Scientist: The target is a YdcH family protein from Thaumasiovibrio: MLGEKHDLVTDFPHFSERIAEMRQQNADFKEMSQQYDDLDKQIRVLELNDSPISDMAFNRLKKHRAHLKDRLYHMLTH

The starting antibody Fv, with heavy chain (HC) and light chain (LC) each numbered sequentially, is: VH: EVKLVESGGGLVKLGGSLKLSCAASGFNLSNYPLSWVRQTPEKRLELVAAIGRSESYKYYPDTVKGLFTISRDNAKNTLYLQMSRLKSEDTALYYCTRLEPISPSHYIIEYWGQGTSVTVSS VL: DIVLTQSTSSLSASLGDRVTITCRASQDINERLSWYQQRPDGTVKLLIYYSALRESGVPSRFSGSGSGTDYSLTITNLEQEDIATYFCQQYSKMSGITFGGGTKLEIK

Backbone model:
């Protein structure tokens, strides 16, 4: 099974219409949400492979994803 | 422990050639893209070459394109920079670096060697 | 090429001080900016990536901030080991990593 999907809509189901609205209205939100979804896919692909990057580099990717998620959540709720 | 050790620098005449080496230890070179970054006497940092996990992907800025060639020998855990037709502006400290992914299609430099000095004289 | 400008090339401070080093990009780089520390012996270390994310093992007195074209690195409670030259570096273009001119931090 592919690793659990954490794209923005899956993690914030109550905001699905708001997310679509924000992607149309706010260029910064659109760019950041695309970065988040792309990074989530990259992390899931790396979790499937036996020869990933170092633990430190992988942790860096996960910290980046978490940071983007927090910023997107703040934009959705304010 | 990740270690990158550059060698092969020295004094070279205008128009000459020089090949730099970078011995990697503490990691498998084949798993990482790599680069060469130089620091000029004015302390400015410039990327001068990058190479993917294999020999099939290479990048050079216009300033050295056609003059510098990056290559790797994964079996020897070694990165190379072949420099030709050297000019005075190529005088610099040359760092070997390991690139790390930070997102799809974007890389940062995480590890730097100590550098090898190249001086181009007339 | 995206030009990064560190307007201050040299900065003097005292132990325990708070210092801020700035970096301005010639265009929006969408927070794709890192900060590097180059010690006097020439060793280079990553401090901050994605404008504000601290690399593992970097003391919490280092922090980064900024967006768009304006970025900064702040060091609080300055220590002797913090004497170094600090470079910003952008990676917003996949083929064109560029660096700021550096800011040398000295103890007075």
């Amino acid at each position: 099974m592919l690793g659990e999907k954490h794209d923005l809509v899956t993690d914030f189901p109550h905001f699905s219409e708001r997310i679509a609205e924000m992607r149309q209205q706010n260029a910064d939100f659109k760019e950041m949400s695309q970065q988040y979804d792309d990074l989530d896919k990259q992390i899931r692909v790396l979790e499937l492979n036996d020869s990933p990057i170092s633990d430190m580099a992988f942790n860096r990717l996960k910290k980046h994803r978490a940071h983007l998620k927090d910023r997107l959540y703040h934009m959705l709720t304010h | 422990e990740v270690k990158l050790v550059e060698s092969g620098g020295g004094l070279v005449k205008l128009g000459g050639s020089l090949k730099l080496s970078c011995a990697a230890s503490g990691f498998n070179l084949s798993n990482y893209p790599l680069s060469w970054v130089r620091q000029t006497p004015e302390k400015r940092l410039e990327l001068v070459a990058a190479i993917g996990r294999s020999e099939s992907y290479k990048y050079y800025p216009d300033t050295v394109k056609g003059l510098f060639t990056i290559s790797r020998d994964n079996a020897k855990n070694t990165l190379y920079l072949q420099m030709s037709r050297l000019k005075s502006e190529d005088t610099a400290l040359y760092y070997c670096t390991r690139l790390e992914p930070i997102s799809p299609s974007h890389y940062i430099i995480e590890y730097w060697g100590q550098g090898t000095s190249v001086t181009v004289s007339s | 090429d995206i030009v990064l400008t560190q307007s201050t090339s040299s900065l003097s401070a005292s132990l325990g001080d708070r210092v801020t080093i700035t970096c301005r990009a010639s265009q929006d780089i969408n927070e794709r900016l890192s900060w590097y520390q180059q010690r006097p012996d020439g060793t280079v270390k990553l401090l901050i990536y994605y404008s504000a994310l601290r690399e593992s093992g970097v003391p919490s007195r280092f922090s980064g901030s900024g967006s768009g074209t304006d970025y900064s690195l702040t060091i609080t409670n300055l220590e002797q080991e913090d004497i170094a030259t600090y470079f910003c570096q952008q990676y917003s273009k996949m083929s064109g990593i560029t660096f700021g001119g550096g800011t040398k931090l000295e103890i007075k």

Where does it sit?

Colleague: On a mostly helical surface, spanning target E31 to Q42 and P52 to R71. Every structure and binding outcome here is computed, not measured.

Scientist: What does HC E55G+P104I with LC R32W+E55D do?

Colleague: HC E55 has no steady contact, while HC P104, in CDR-H3, packs against target D38, L39 and Q42. LC R32 and E55 form salt bridges with target E31 and R60, respectively. The calculation disfavors the mutant. No reliable pose emerges, and no single change can be blamed.

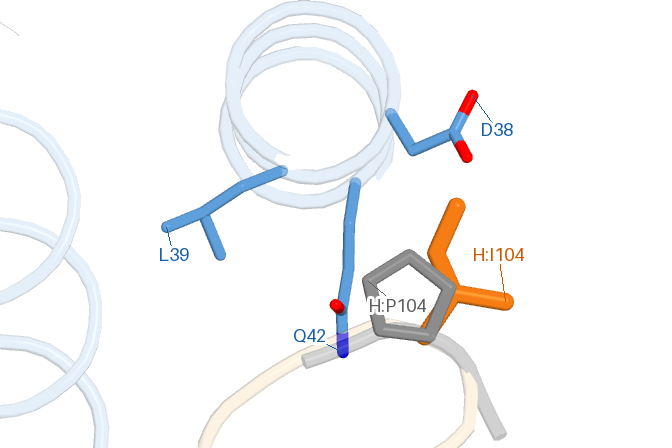
HC P104I beside target D38, L39 and Q42, with old side chain gray, new orange and target blue. Only one of the repeated predictions is pictured each time, with dashes for its possible hydrogen bonds; the discussion ignores those that don't recur across predictions.

Scientist: And HC Y32T+P104L with LC N30D+Y49H?

Colleague: Besides replacing that proline, it alters HC Y32, which grazes target S54, and LC N30 and Y49, which rest against target E31 and R60, respectively. Predicted affinity is lower. The pose is again uncertain.

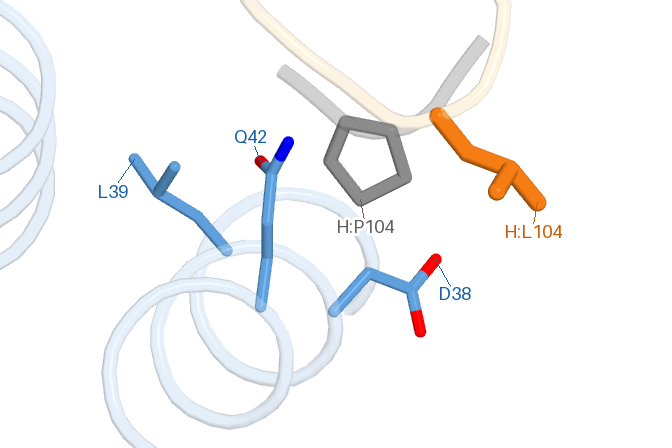
HC P104L, laid onto the parent's pose, beside target D38, L39 and Q42.

Scientist: What about LC Y49V alone?

Colleague: This framework tyrosine lies against target R60. The result is a predicted loss. No dependable pose remains, perhaps because valine cannot offer arginine a broad aromatic face.

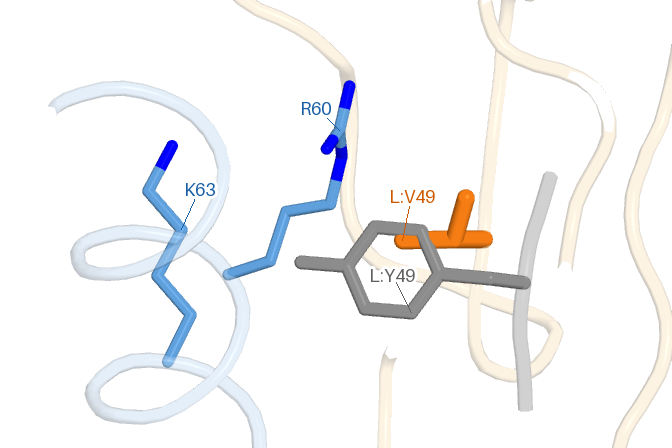
LC Y49V near target R60 and K63.

Scientist: HC P104L with LC N30V?

Colleague: The proline contacts target D38, L39 and Q42, the asparagine target E31. This pair is disfavored by the calculation. The pose is unresolved. Proline may brace CDR-H3, though it never changes alone.

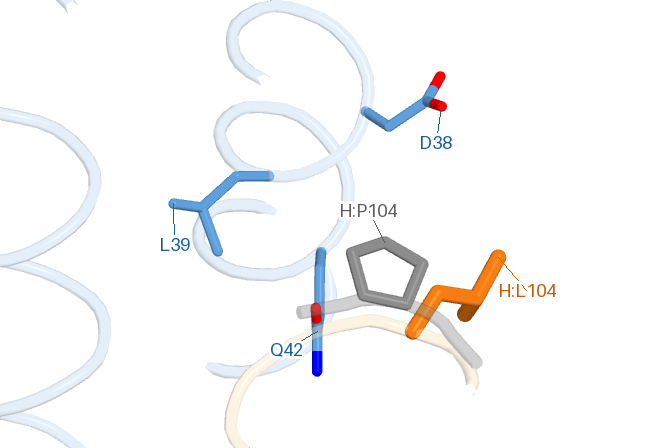
HC P104L beside target D38, L39 and Q42.

Scientist: How does HC P101K with LC Y49K+Y50E+L53I fare?

Colleague: HC P101 touches target I53, and LC Y49 target R60. In CDR-L2, Y50 and L53 cover target H64 and H67, with Y50 also reaching L68. Predicted affinity falls. No convincing pose appears, possibly because charges replace packing surfaces.

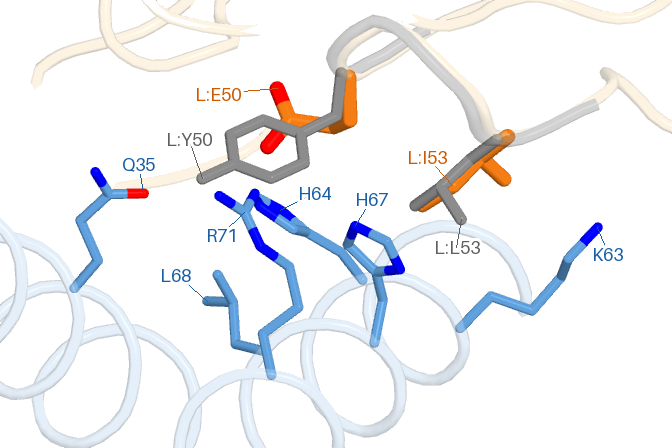
LC Y50E+L53I, laid onto the parent's pose, near target H64, H67 and L68.

Scientist: And HC P101L with LC Y49V+Y50N+L53I?

Colleague: The same contacts are at stake, with uncharged replacements. It is a predicted loss, with no trustworthy pose. Added charge is therefore not needed for a setback, and LC Y49V alone may suffice.

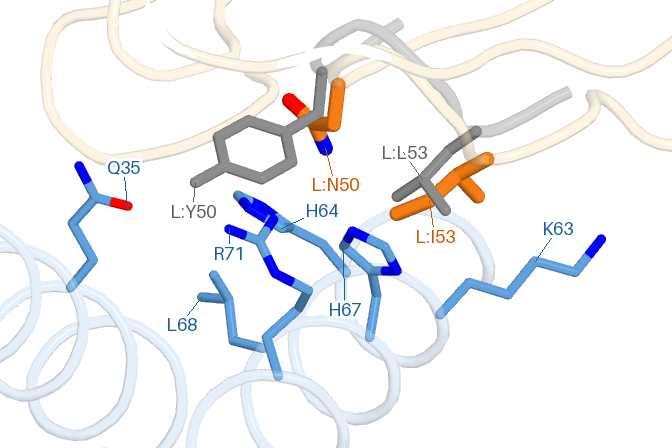
LC Y50N+L53I near target H64, H67 and L68.

Scientist: What happens with HC S103Y and LC R32W?

Colleague: The serine brushes target L39, Q42, L61 and H64; the arginine pairs with target E31. The calculation favors this mutant, which becomes the parent. HC Y103 packs against target Q35 and L39 and hydrogen-bonds to D38, while LC W32 meets target Q35 and H64. Aromatic packing may outweigh the lost salt bridge and HC I102's lost backbone hydrogen bond to target H64, but the credit cannot be divided.

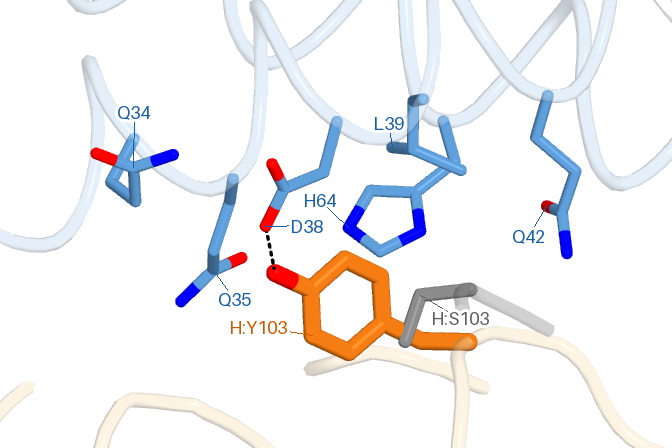
HC S103Y near target Q35, D38 and L39.

Scientist: HC S30G+Y32G with LC N30K+E55D?

Colleague: In this parent only LC E55 among these has a steady contact, its salt bridge to target R60. Predicted affinity is higher, and all four changes carry forward. LC D55 keeps the bridge, LC K30 forms one with target E31, and LC Y49 gains a hydrogen bond to target R60's backbone. The glycines make no steady contact. Restoring a partner for target E31 plausibly helps, though nothing isolates it.

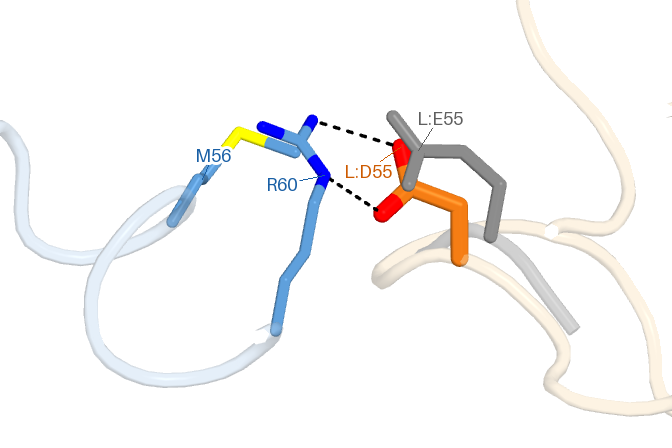
LC E55D near target M56 and R60.

Scientist: What about LC K30S+W32Y+D55E+Y91A?

Colleague: LC K30 and D55 pair with target E31 and R60, W32 lies against target Q35 and H64, and Y91 has no steady partner. The mutant is disfavored by the calculation. LC Y32 keeps the packing and adds hydrogen bonds, and E55 keeps its bridge, but S30 only hydrogen-bonds to target E31. Losing that charge pair is one possible cause.

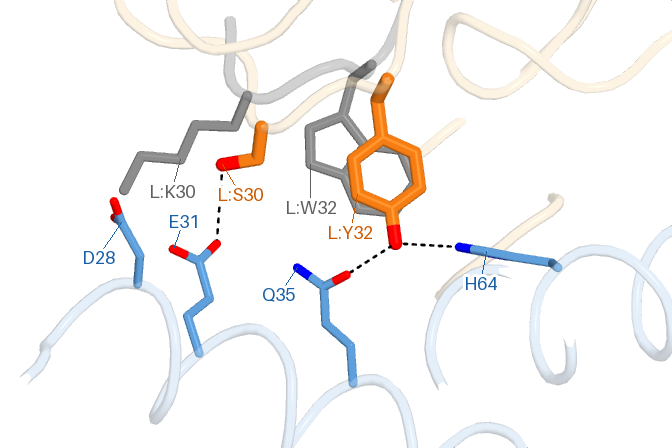
LC W32Y+K30S near target E31, Q35 and H64.

Scientist: LC A52E?

Colleague: This CDR-L2 alanine makes no steady contact. Predicted affinity is about the same, so the parent stays. The glutamate packs against and hydrogen-bonds to target H67, but those contacts bring no evident benefit.

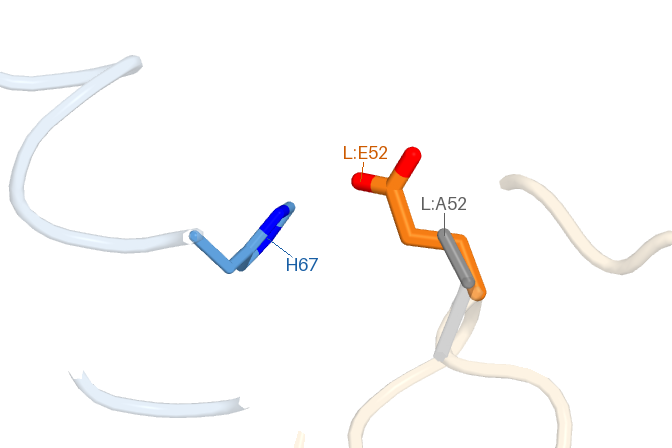
LC A52E beside target H67.

Scientist: HC S54G?

Colleague: This CDR-H2 serine has no lasting contact either. The calculation is essentially indifferent, and the change is dropped. Glycine also finds no partner, suggesting the position lies outside the interface.

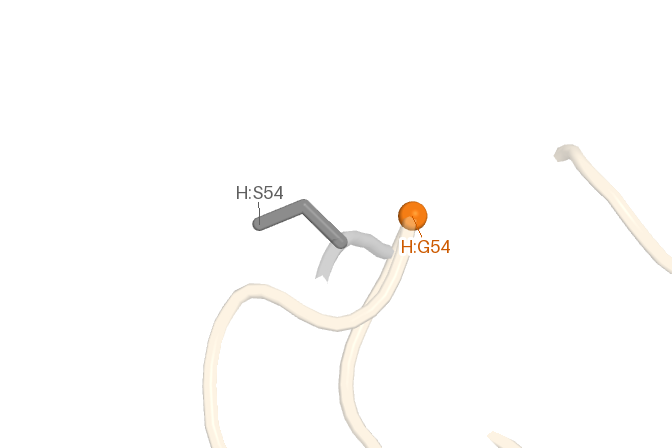
HC S54G, with no target residue close enough to draw.

Scientist: What does LC E31V do?

Colleague: This CDR-L1 glutamate forms a salt bridge with target R71. Replacing it gives a predicted loss. Valine only skims the arginine, and contacts gained elsewhere apparently cannot replace the charge pair.

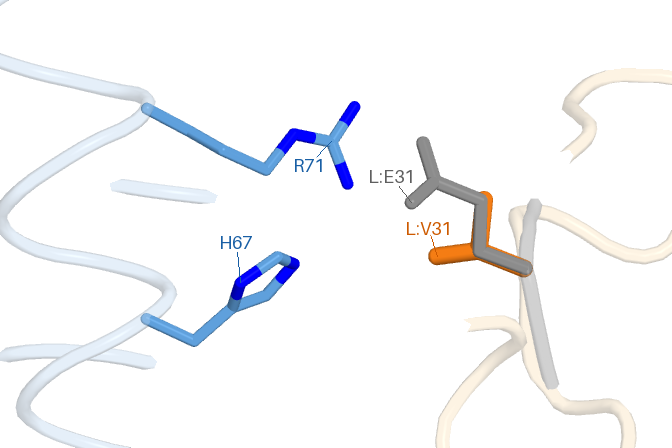
LC E31V near target H67 and R71.

Scientist: And HC Y103G?

Colleague: The tyrosine now packs against target Q35 and D38, hydrogen-bonding to D38. The change is favored by the calculation and gives the new parent. Glycine hardly touches the target, but HC P101 gains packing against target I53, and HC N31 packs against target P52 and hydrogen-bonds to its backbone. Removing the ring may let the loops settle better. In hindsight, LC R32W may have driven the earlier predicted gain.

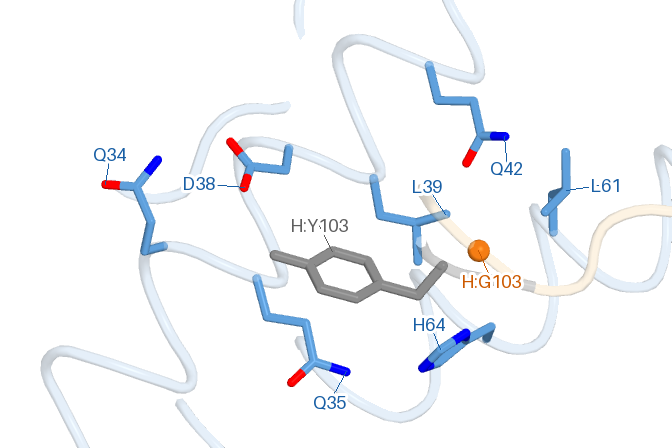
HC Y103G near target Q35, D38 and L39.

Scientist: HC G103Y with LC R54L?

Colleague: The glycine lightly contacts target L39, Q42, L61 and H64; LC R54 has a backbone hydrogen bond to target K63. Predicted affinity drops. Leucine keeps that bond and tyrosine regains its contacts, but HC P101 loses target I53 and L61, and HC I102 loses its bond to target H64. That fits tyrosine displacing the loop, although leucine could contribute.

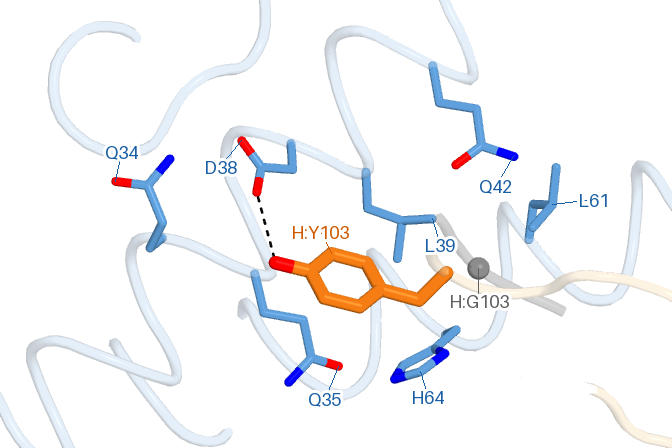
HC G103Y near target Q35, D38 and L39.

Scientist: HC P101K alone?

Colleague: The proline nestles against target I53 and L61. The predicted loss is large. Lysine finds no steady partner, and HC N31 and I102 lose their hydrogen bonds to the target. A flexible, charged side chain probably suits neither this hydrophobic patch nor the loop's shape.

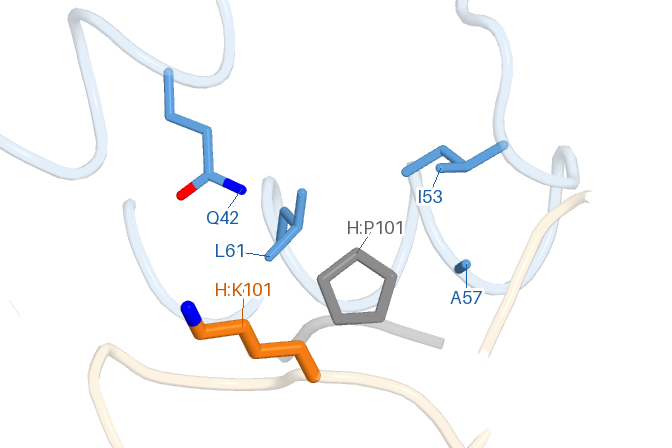
HC P101K near target I53, A57 and L61.

Scientist: LC Y49K alone?

Colleague: The tyrosine packs against target R60 and hydrogen-bonds to its backbone. The calculation strongly disfavors lysine, yielding no reliable pose. Since valine is also disfavored, losing the ring is the likely common cause, with repulsion from target R60 and K63 perhaps adding to it.

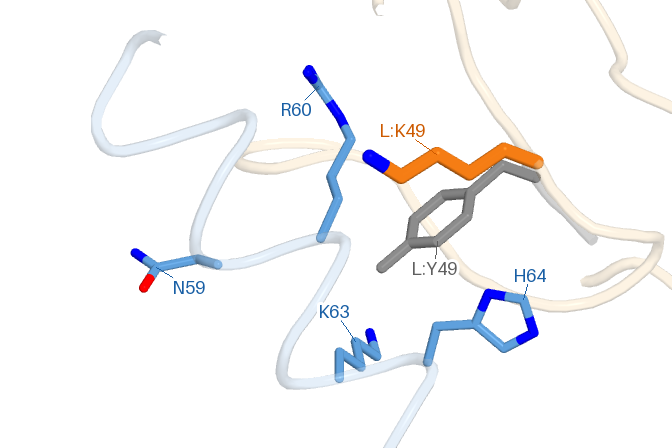
LC Y49K, laid onto the parent's pose, near target R60 and K63.

Scientist: What about HC G103Y with LC K30R+W32Y+D55E?

Colleague: HC G103 makes only glancing contacts, LC K30 and D55 pair with target E31 and R60, and LC W32 rests on target H64. Predicted affinity is far lower. Both salt bridges survive, but the pose shifts. HC Y103 again engages target Q35 and D38, LC Y32 trades packing on target H64 for a hydrogen bond to Q35, and HC N31 loses target P52. Bulk at HC 103 is a suspect, though not isolated here.

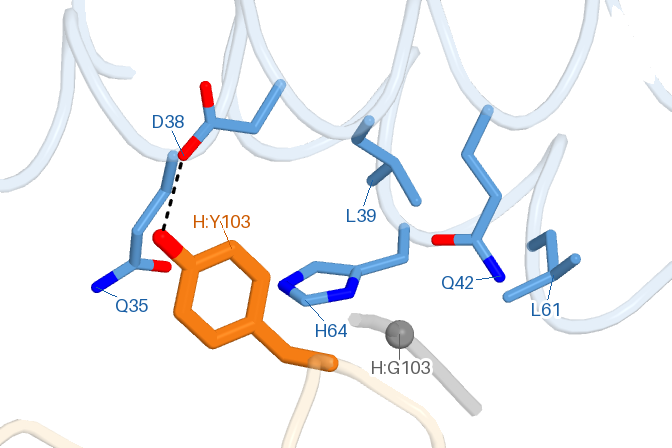
HC G103Y near target Q35, D38 and L39.

Scientist: Which design is best overall?

Colleague: The one carrying HC S30G+Y32G+S103G and LC N30K+R32W+E55D. The calculation strongly favors it over the start, with moderate confidence in its interface. Its sequence is: VH: EVKLVESGGGLVKLGGSLKLSCAASGFNLGNGPLSWVRQTPEKRLELVAAIGRSESYKYYPDTVKGLFTISRDNAKNTLYLQMSRLKSEDTALYYCTRLEPIGPSHYIIEYWGQGTSVTVSS VL: DIVLTQSTSSLSASLGDRVTITCRASQDIKEWLSWYQQRPDGTVKLLIYYSALRDSGVPSRFSGSGSGTDYSLTITNLEQEDIATYFCQQYSKMSGITFGGGTKLEIK

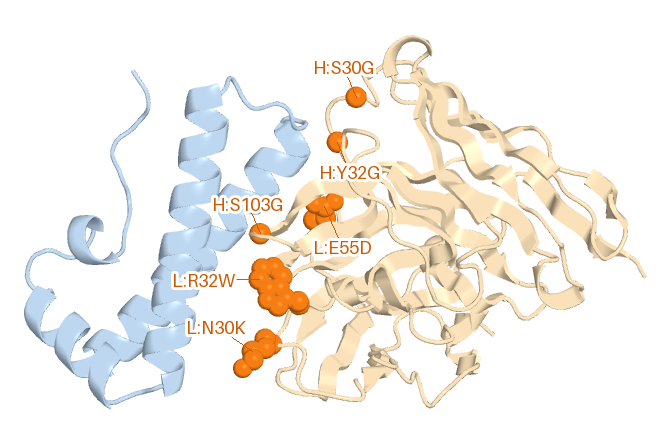
The final complex, with target pale blue, binder pale orange and side chains differing from the start as orange spheres.

Scientist: So what does this target want from a binder?

Colleague: The predictions favor tyrosine at LC 49 against target R60, proline at HC 101 against target I53 and L61, an acid at LC 31 facing target R71, and glycine over tyrosine at HC 103. Single changes support each of these.

With less direct evidence, they favor lysine at LC 30 for target E31, tryptophan at LC 32 on target H64, and proline at HC 104 against target D38, L39 and Q42. The modelled interface also keeps acids at LC 55 and HC 110 around target R60, and LC Y50 and L53 over target H64 and H67.

They argue against lysine at HC 101, removing the ring at LC 49, and neutralizing LC 31. Extra contacts do not guarantee a predicted gain, especially when a bulky residue costs its neighbors theirs.